Binder mutations at a nonpolar site on an Aeromonas nuclease superfamily protein

A phenylalanine on one of the target's strands lay between the two helices of the starting minibinder and was touched by both. The target was a PD-(D/E)XK nuclease superfamily protein from Aeromonas, possibly a single domain of it, and the binder was 76 residues long. All structures and binding outcomes described here came from computation, and none was measured.

Target sequence: MYGLKAISAFVINHPIYGLTRIEPHQQQVSGSVDRKFPFFLQSAYKAPEPNVIILIEGQGHKKAAFEWLKTESAKCTTKNIKCFDLADFTLWI

Starting binder sequence: MVEEEEDEEDLRRRSRMLIDLAQALRRVRFRIERLKASGGDGEEIEELKKMYERLKKAMWEFMEEFMERERRRRRQ

In silico complex, binder last:
Amino acid sequence: MYGLKAISAFVINHPIYGLTRIEPHQQQVSGSVDRKFPFFLQSAYKAPEPNVIILIEGQGHKKAAFEWLKTESAKCTTKNIKCFDLADFTLWI
Amino acid sequence: MVEEEEDEEDLRRRSRMLIDLAQALRRVRFRIERLKASGGDGEEIEELKKMYERLKKAMWEFMEEFMERERRRRRQ
Repeated sequence: MYGLKAISAFVINHPIYGLTRIEPHQQQVSGSVDRKFPFFLQSAYKAPEPNVIILIEGQGHKKAAFEWLKTESAKCTTKNIKCFDLADFTLWI
Repeated sequence: MVEEEEDEEDLRRRSRMLIDLAQALRRVRFRIERLKASGGDGEEIEELKKMYERLKKAMWEFMEEFMERERRRRRQ
């Protein structure tokens, strides 16, 4: 076996956006999720798909941290990265 | 060959289920909003809210199961 081992995630063929990777993360402890957002963003950059959704849900995420992640995701110029809560995701799907 | 086809089929199947769960959540949410707007039965609204929470929990447990399975696979 010579291929690279890829992280298996949810991948859909969205009728408008095409091939899209979905990376779900549930926040369990308030405040601790903020330190993980840069890692989620870096993982999205490295993903092979041209579209990535960082799906965030859980207790106690801070509005400012979530808005930071949305803003930083929008800065990417090499692929489309979006940051959604569950409500956003269910409308987008 | 067969293993590759099974992996692609499994990815397709779990991705379809994610879509189906998200669509079910959307339908329940819209039903709740319609009943609220029309002054609908409070007892029915409360039961739909319970269903929404159960579906949400099921969706996250479904997603976490696959994410955990992949984390374990990568560490071996």

That phenylalanine, the target's Phe10, met binder residues Arg14 and Leu18 from the first helix and Phe62, Met63 and Phe66 from the second. The binder's first helix also ran past the target's Phe89, Thr90 and Leu91, while its second reached the target's Pro24, Leu55 and Glu57. Each candidate carried one binder mutation and was compared with the current lead, initially the starting design.

Lysine in place of Glu64, on the second helix, left predicted binding about the same, and the lead stood. Both side chains only grazed the target's Gln26, so the reversed charge probably had little to act on.

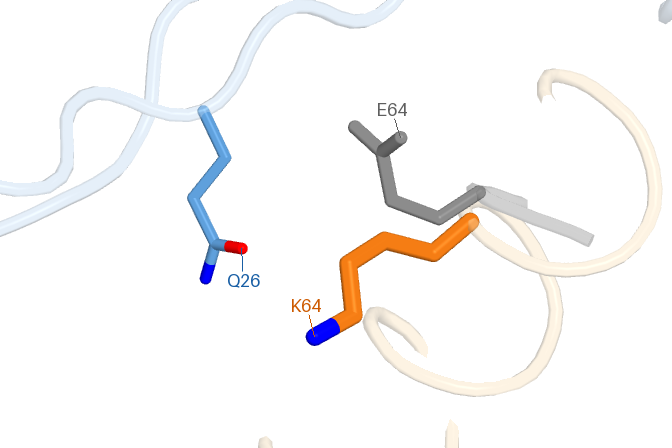
Lysine (orange) in place of Glu64 (gray), with the target's Gln26 (blue). Only one of the repeated predictions is pictured each time, with dashes for its possible hydrogen bonds; a bond that most other predictions lack is treated as absent in the text.

Isoleucine in place of Ala22, on the first helix, was predicted to weaken binding and was dropped. Alanine had rested against the target's Phe89 and Ile93, and isoleucine added Thr90. However, the binder's Met59 and Met63 lost the target's Phe89 and Leu55, respectively. The branched side chain may have been too bulky for the neighboring packing to survive.

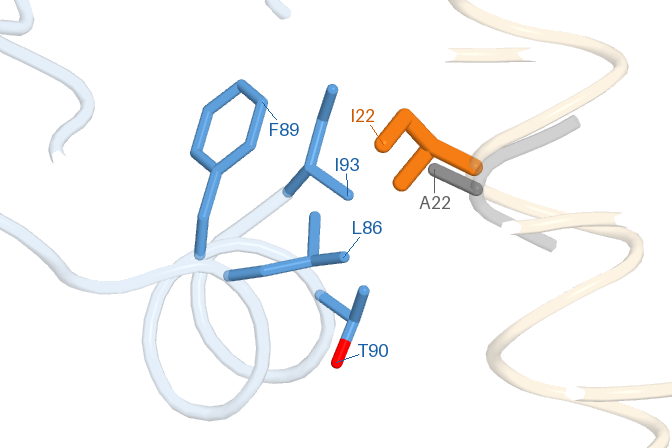
Isoleucine in place of Ala22, with the target's Phe89, Thr90 and Ile93.

Arginine in place of Leu18 made the binder far less likely to bind, by the model, and was discarded. Leucine had sat on the first helix among the target's Phe10, Ile22 and Phe89, whereas arginine yielded no reliable bound arrangement. Burying a charge among such nonpolar groups is costly, which was the likely difficulty.

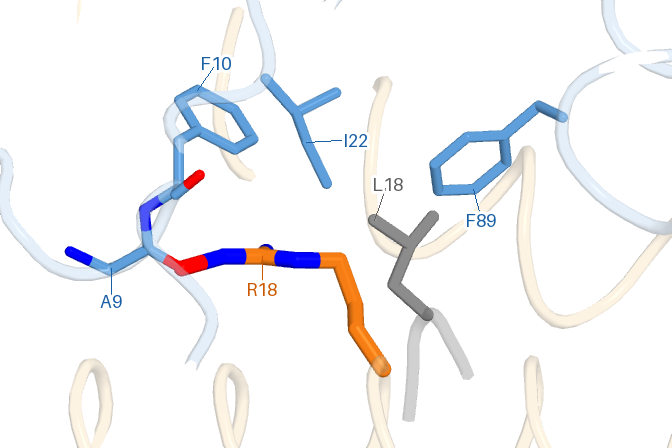
Arginine in place of Leu18, with the target's Phe10, Ile22 and Phe89.

With tyrosine in place of Arg74, near the end of the second helix, the modelled interface improved greatly, and this candidate became the current lead. Arginine had touched the target's Ile7; tyrosine lay against both Ile7 and Gly3, perhaps because a flat, uncharged ring suited that surface. The first helix also shifted. The binder's Leu11 gained the target's Ile12 and Asn13, and the hydrogen bond from the binder's Arg14 moved from the target backbone at Ala9 to Val11. The benefit may therefore have come partly from this resettling.

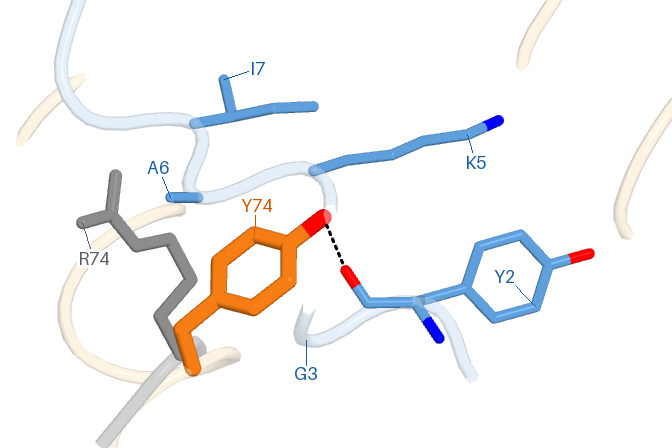
Tyrosine in place of Arg74, with the target's Gly3 and Ile7 and the old binder overlaid on the new pose.

Tyrosine in place of Leu11, early in the first helix, was predicted to bind worse and was not kept. Leucine had covered the target's Val11, Ile12 and Asn13. Tyrosine instead lay on the target's Ala9 and hydrogen-bonded to the backbone at Ala6 and Ser8, while the binder's Leu18 lost the target's Ile12. The new hydrogen bonds apparently did not repay the disturbed packing.

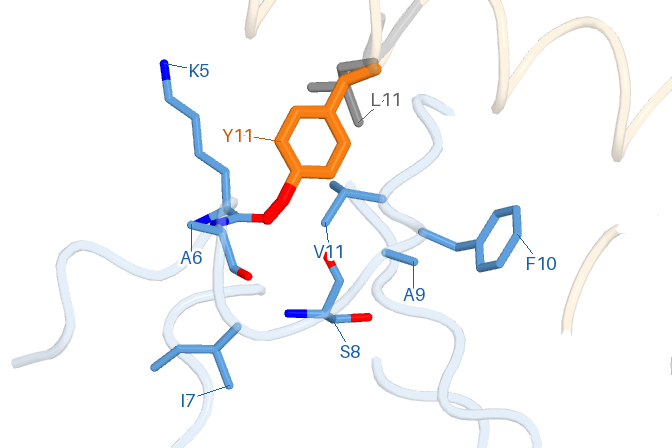
Tyrosine in place of Leu11, with the target's Ala6, Ser8, Ala9 and Val11 and the old binder overlaid on the new pose.

Arginine in place of Phe66, on the second helix, was predicted to be very harmful, so the lead was unchanged. Arginine still touched the target's Phe10, but a flexible, charged chain was probably a poor substitute for an aromatic partner. The binder's Leu11 also slipped off the target's Ile12 and Asn13.

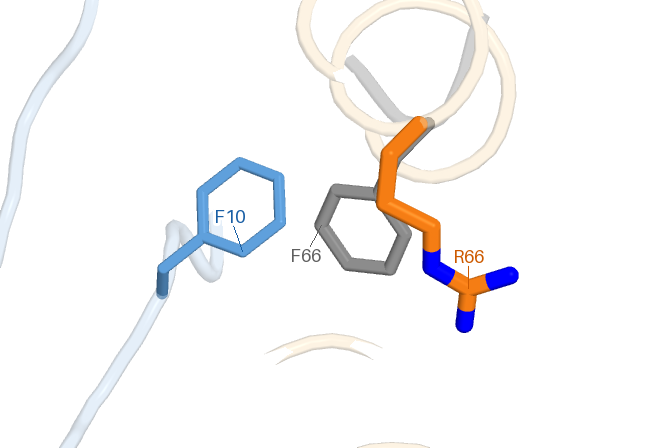
Arginine in place of Phe66, with the target's Phe10 and the old binder overlaid on the new pose.

With phenylalanine in place of Leu18, the modelled interface deteriorated sharply, and the mutation was rejected. The ring kept leucine's contacts with the target's Phe10 and Phe89 but exchanged Ile12 for Leu55, and the binder's Leu11 lost the target's Ile12 and Asn13. Taken with the arginine result, this suggested that the pocket required leucine's size and shape as well as its nonpolar character.

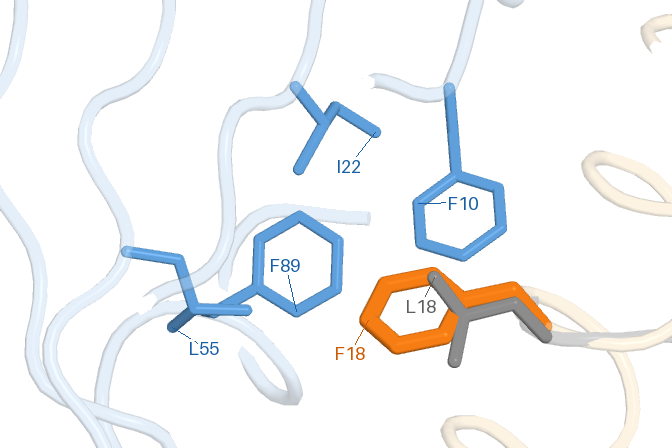
Phenylalanine in place of Leu18, with the target's Phe10, Leu55 and Phe89 and the old binder overlaid on the new pose.

Aspartate in place of Met59, on the second helix, was predicted to weaken binding severely and was set aside. Methionine had reached the target's Phe89, whereas aspartate merely brushed Leu86. A short, charged side chain would cover this nonpolar patch poorly and be costly to shield from water.

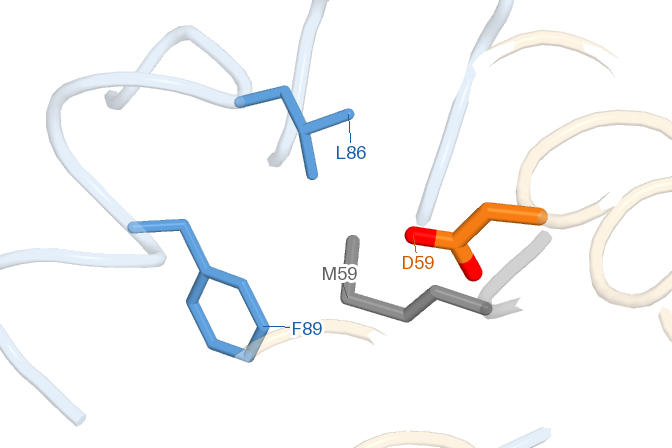
Aspartate in place of Met59, with the target's Leu86 and Phe89.

Alanine in place of Glu70, late in the second helix, was predicted to be harmless but no improvement, and it was not adopted. Glutamate had leaned on the target's Ile7, and alanine made no lasting contact. That peripheral interaction seemed dispensable in this lead.

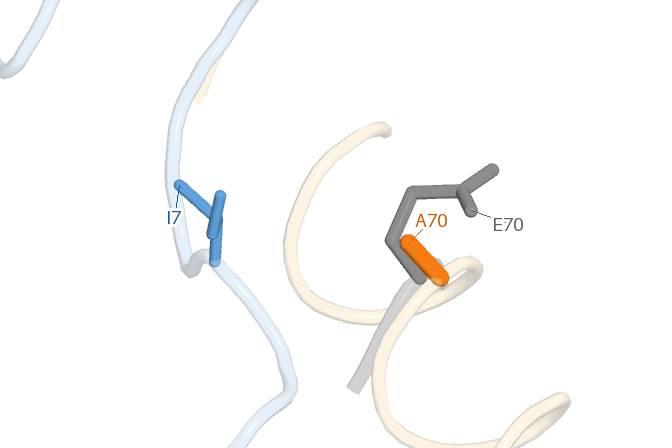
Alanine in place of Glu70, with the target's Ile7.

Asparagine in place of Arg14, on the first helix, was predicted to strengthen binding and joined Tyr74 in the current lead. Asparagine stayed against the target's Phe10 but gave up arginine's hydrogen bond to the Val11 backbone. Elsewhere, the binder's Leu11 gained the target's Leu19, and the binder's Lys56 gained the target's Glu57. A shorter, neutral side chain may have fitted more easily beside the ring, although the contacts did not establish this.

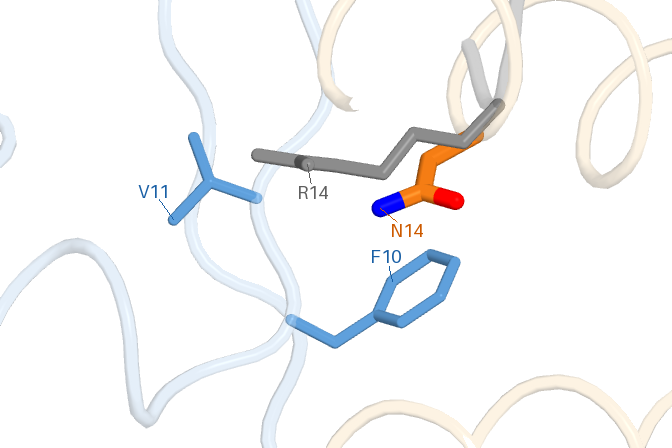
Asparagine in place of Arg14, with the target's Phe10 and Val11.

Tyrosine in place of Arg29, farther along the first helix, made the binder less likely to bind, by the model, and was dropped. Arginine had lain against the target's Ala87 and hydrogen-bonded to Thr90. Tyrosine touched the target's Leu91 instead, and the binder's Arg26 lost its packing on the target's Thr90. This stretch of target helix appeared better served by a long, flexible hydrogen-bond donor.

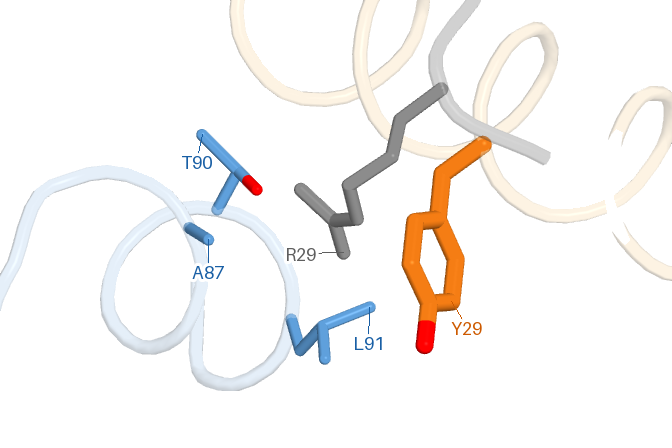
Tyrosine in place of Arg29, with the target's Ala87, Thr90 and Leu91.

Methionine in place of Glu3 made essentially no difference to predicted binding and was not carried forward. Neither residue, near the binder's amino terminus, held a steady contact with the target, so the added nonpolar surface presumably went unused.

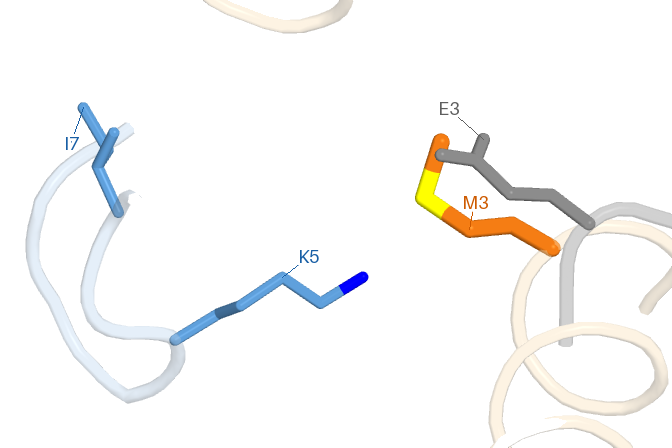
Methionine in place of Glu3, with the target's Lys5 and Ile7.

Arginine in place of Phe66, this time in the lead containing Asn14, was predicted to bind far worse and was discarded. Contact with the target's Phe10 persisted, but the binder's Leu11 left the target's Val11, Ile12 and Asn13 for Ala9. In both backgrounds, replacing this ring thus seemed to unsettle the other helix too.

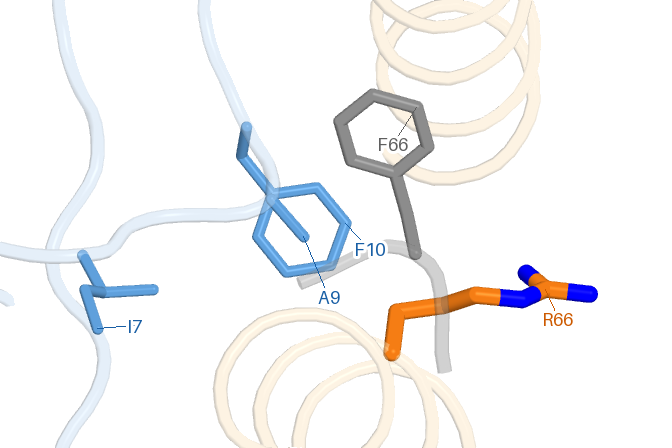
Arginine in place of Phe66, with the target's Ile7, Ala9 and Phe10.

With valine in place of Ala22, the modelled interface deteriorated, and the lead was retained. Valine added the target's Phe89 to alanine's contacts with Thr90 and Ile93. Around it, however, the binder's Leu18, Leu25 and Arg26 lost packing on the target's Phe89, Thr90 and Leu91, respectively. Like isoleucine, valine branches near the backbone and favors a helix less than alanine does, and it may have held the surfaces apart.

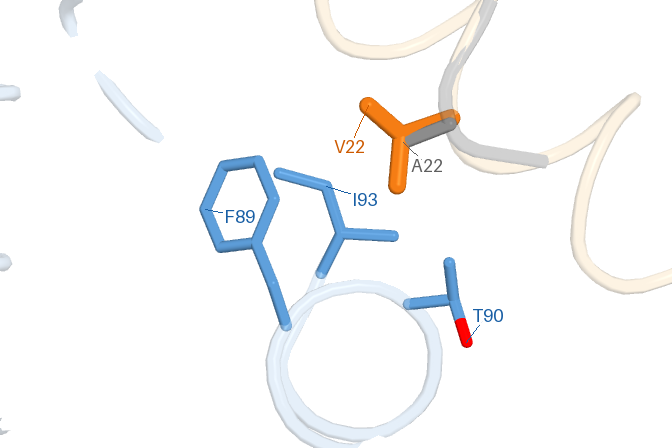
Valine in place of Ala22, with the target's Phe89, Thr90 and Ile93.

Threonine in place of Glu70 was predicted to be harmful and was not kept. Glutamate now rested on the target's Ser8, while threonine only skimmed Ala6 and Ser8. Since alanine had been tolerated in an earlier lead, lost contact was an incomplete explanation. Threonine's weaker preference for helices may have contributed.

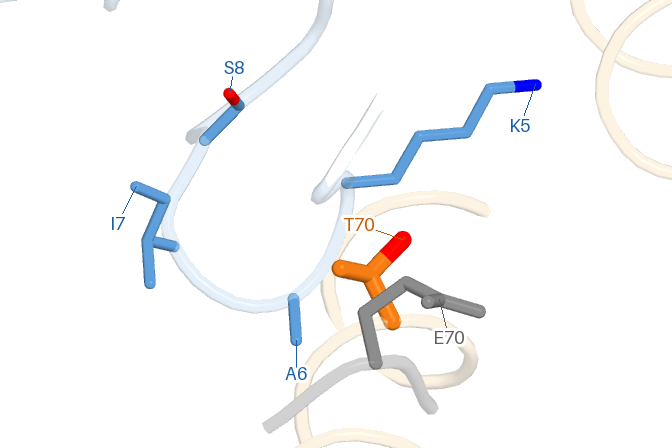
Threonine in place of Glu70, with the target's Ala6 and Ser8.

Threonine in place of Lys56, on the second helix, was predicted to weaken binding and was rejected. Lysine had touched the target's Leu86 and formed a salt bridge with Glu57. Threonine, short and uncharged, kept only Leu86, so loss of the charge pair was the likely cause.

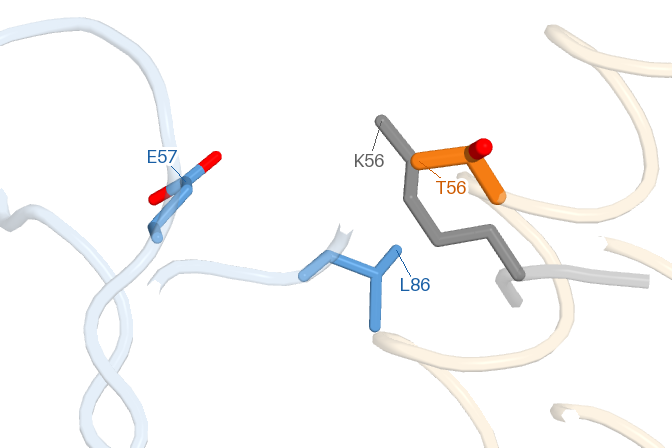
Threonine in place of Lys56, with the target's Glu57 and Leu86.

Histidine in place of Ser15, on the first helix, left the binder about as likely to bind, by the model, and the lead stood. Serine had touched the target's Ile12 and hydrogen-bonded to the Asn13 backbone. Histidine gave up that bond but spread across the target's Ile12, His14, Pro15 and Ile93. The gains and losses apparently balanced.

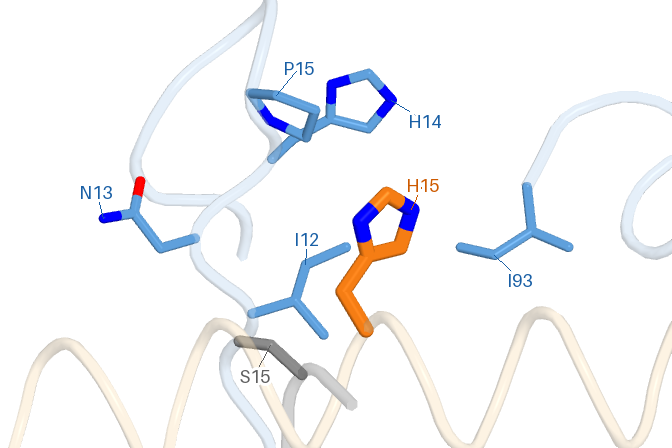
Histidine in place of Ser15, with the target's Ile12, Asn13, His14, Pro15 and Ile93.

Phenylalanine in place of Trp60, on the second helix, was predicted to be helpful, and this candidate became the current lead. The smaller ring kept tryptophan's contacts with the target's Pro24, Gln26, Leu55 and Glu57, losing only His25. The binder's Tyr52, Met63 and Met67 newly reached the target's Leu86, Ile22 and Ser8, respectively, suggesting that less bulk let the helix settle more closely.

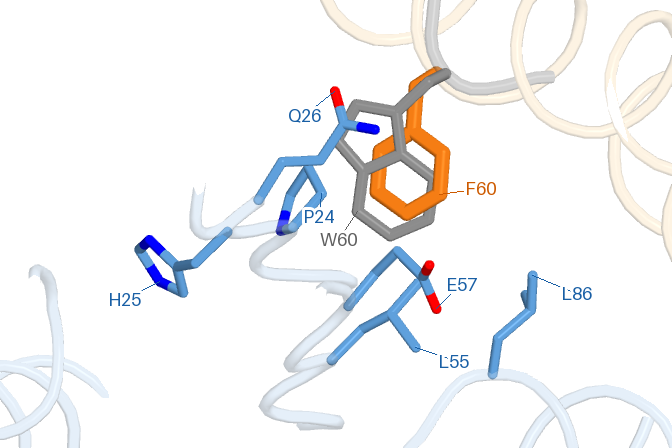
Phenylalanine in place of Trp60, with the target's Pro24, His25, Gln26, Leu55 and Glu57.

Tyrosine in place of Leu11, now in the lead containing Phe60, was predicted to bind worse and was dropped. Here tyrosine kept leucine's contacts with the target's Val11, Ile12, Asn13 and Leu19. However, the binder's Ser15 and Leu18 both lost the target's Ile12, and Leu18 also lost the target's Ile22. In both tests, the larger ring appeared to disturb packing farther along the helix.

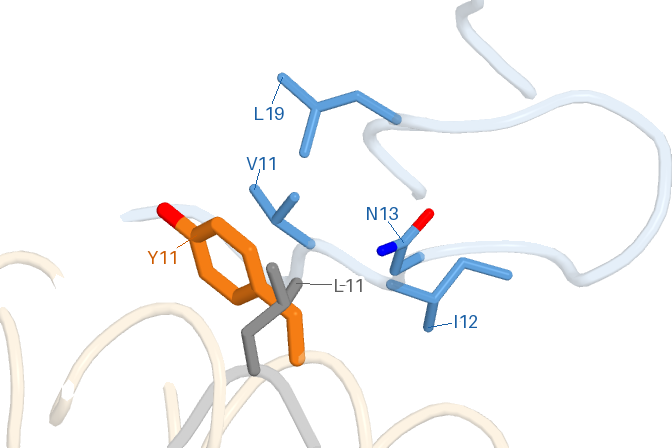
Tyrosine in place of Leu11, with the target's Val11, Ile12, Asn13 and Leu19.

The best design overall carried tyrosine in place of Arg74, asparagine in place of Arg14 and phenylalanine in place of Trp60. It was predicted to bind far better than the starting design, and its interface was modelled with confidence. Tyr74 was not among the binder's final contacts, leaving the basis of its large predicted benefit uncertain.

Final binder sequence: MVEEEEDEEDLRRNSRMLIDLAQALRRVRFRIERLKASGGDGEEIEELKKMYERLKKAMFEFMEEFMERERRRYRQ

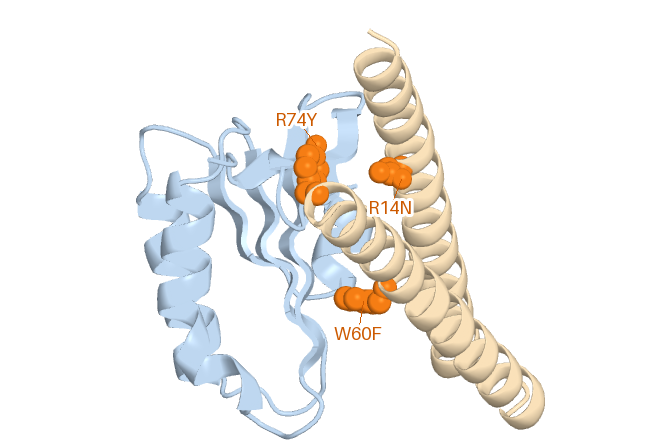
The whole final complex, with the target in pale blue, the binder in pale orange and the side chains that differ from the start as orange spheres.

For this target, the predictions favored a closely fitted nonpolar core around its Phe10, Ile12, Ile22 and Phe89. On the binder, that meant leucine at 11 and 18 and an aromatic ring at 66, with Phe62 and Met63 as untested neighbors. Methionine was preferred to aspartate at 59, alanine to branched residues at 22, and phenylalanine to tryptophan at 60. Around this core, the predictions favored asparagine at 14, tyrosine at 74, lysine at 56 to pair with the target's Glu57, and arginine at 29 to hydrogen-bond to the target's Thr90. Binder positions 3, 15 and 64 tolerated the mutations tried, and 70 accepted alanine but not threonine. The model chiefly disfavored charge at binder positions 18, 59 and 66, and extra bulk at 11, 18 and 22, even where the larger side chain made new contacts of its own.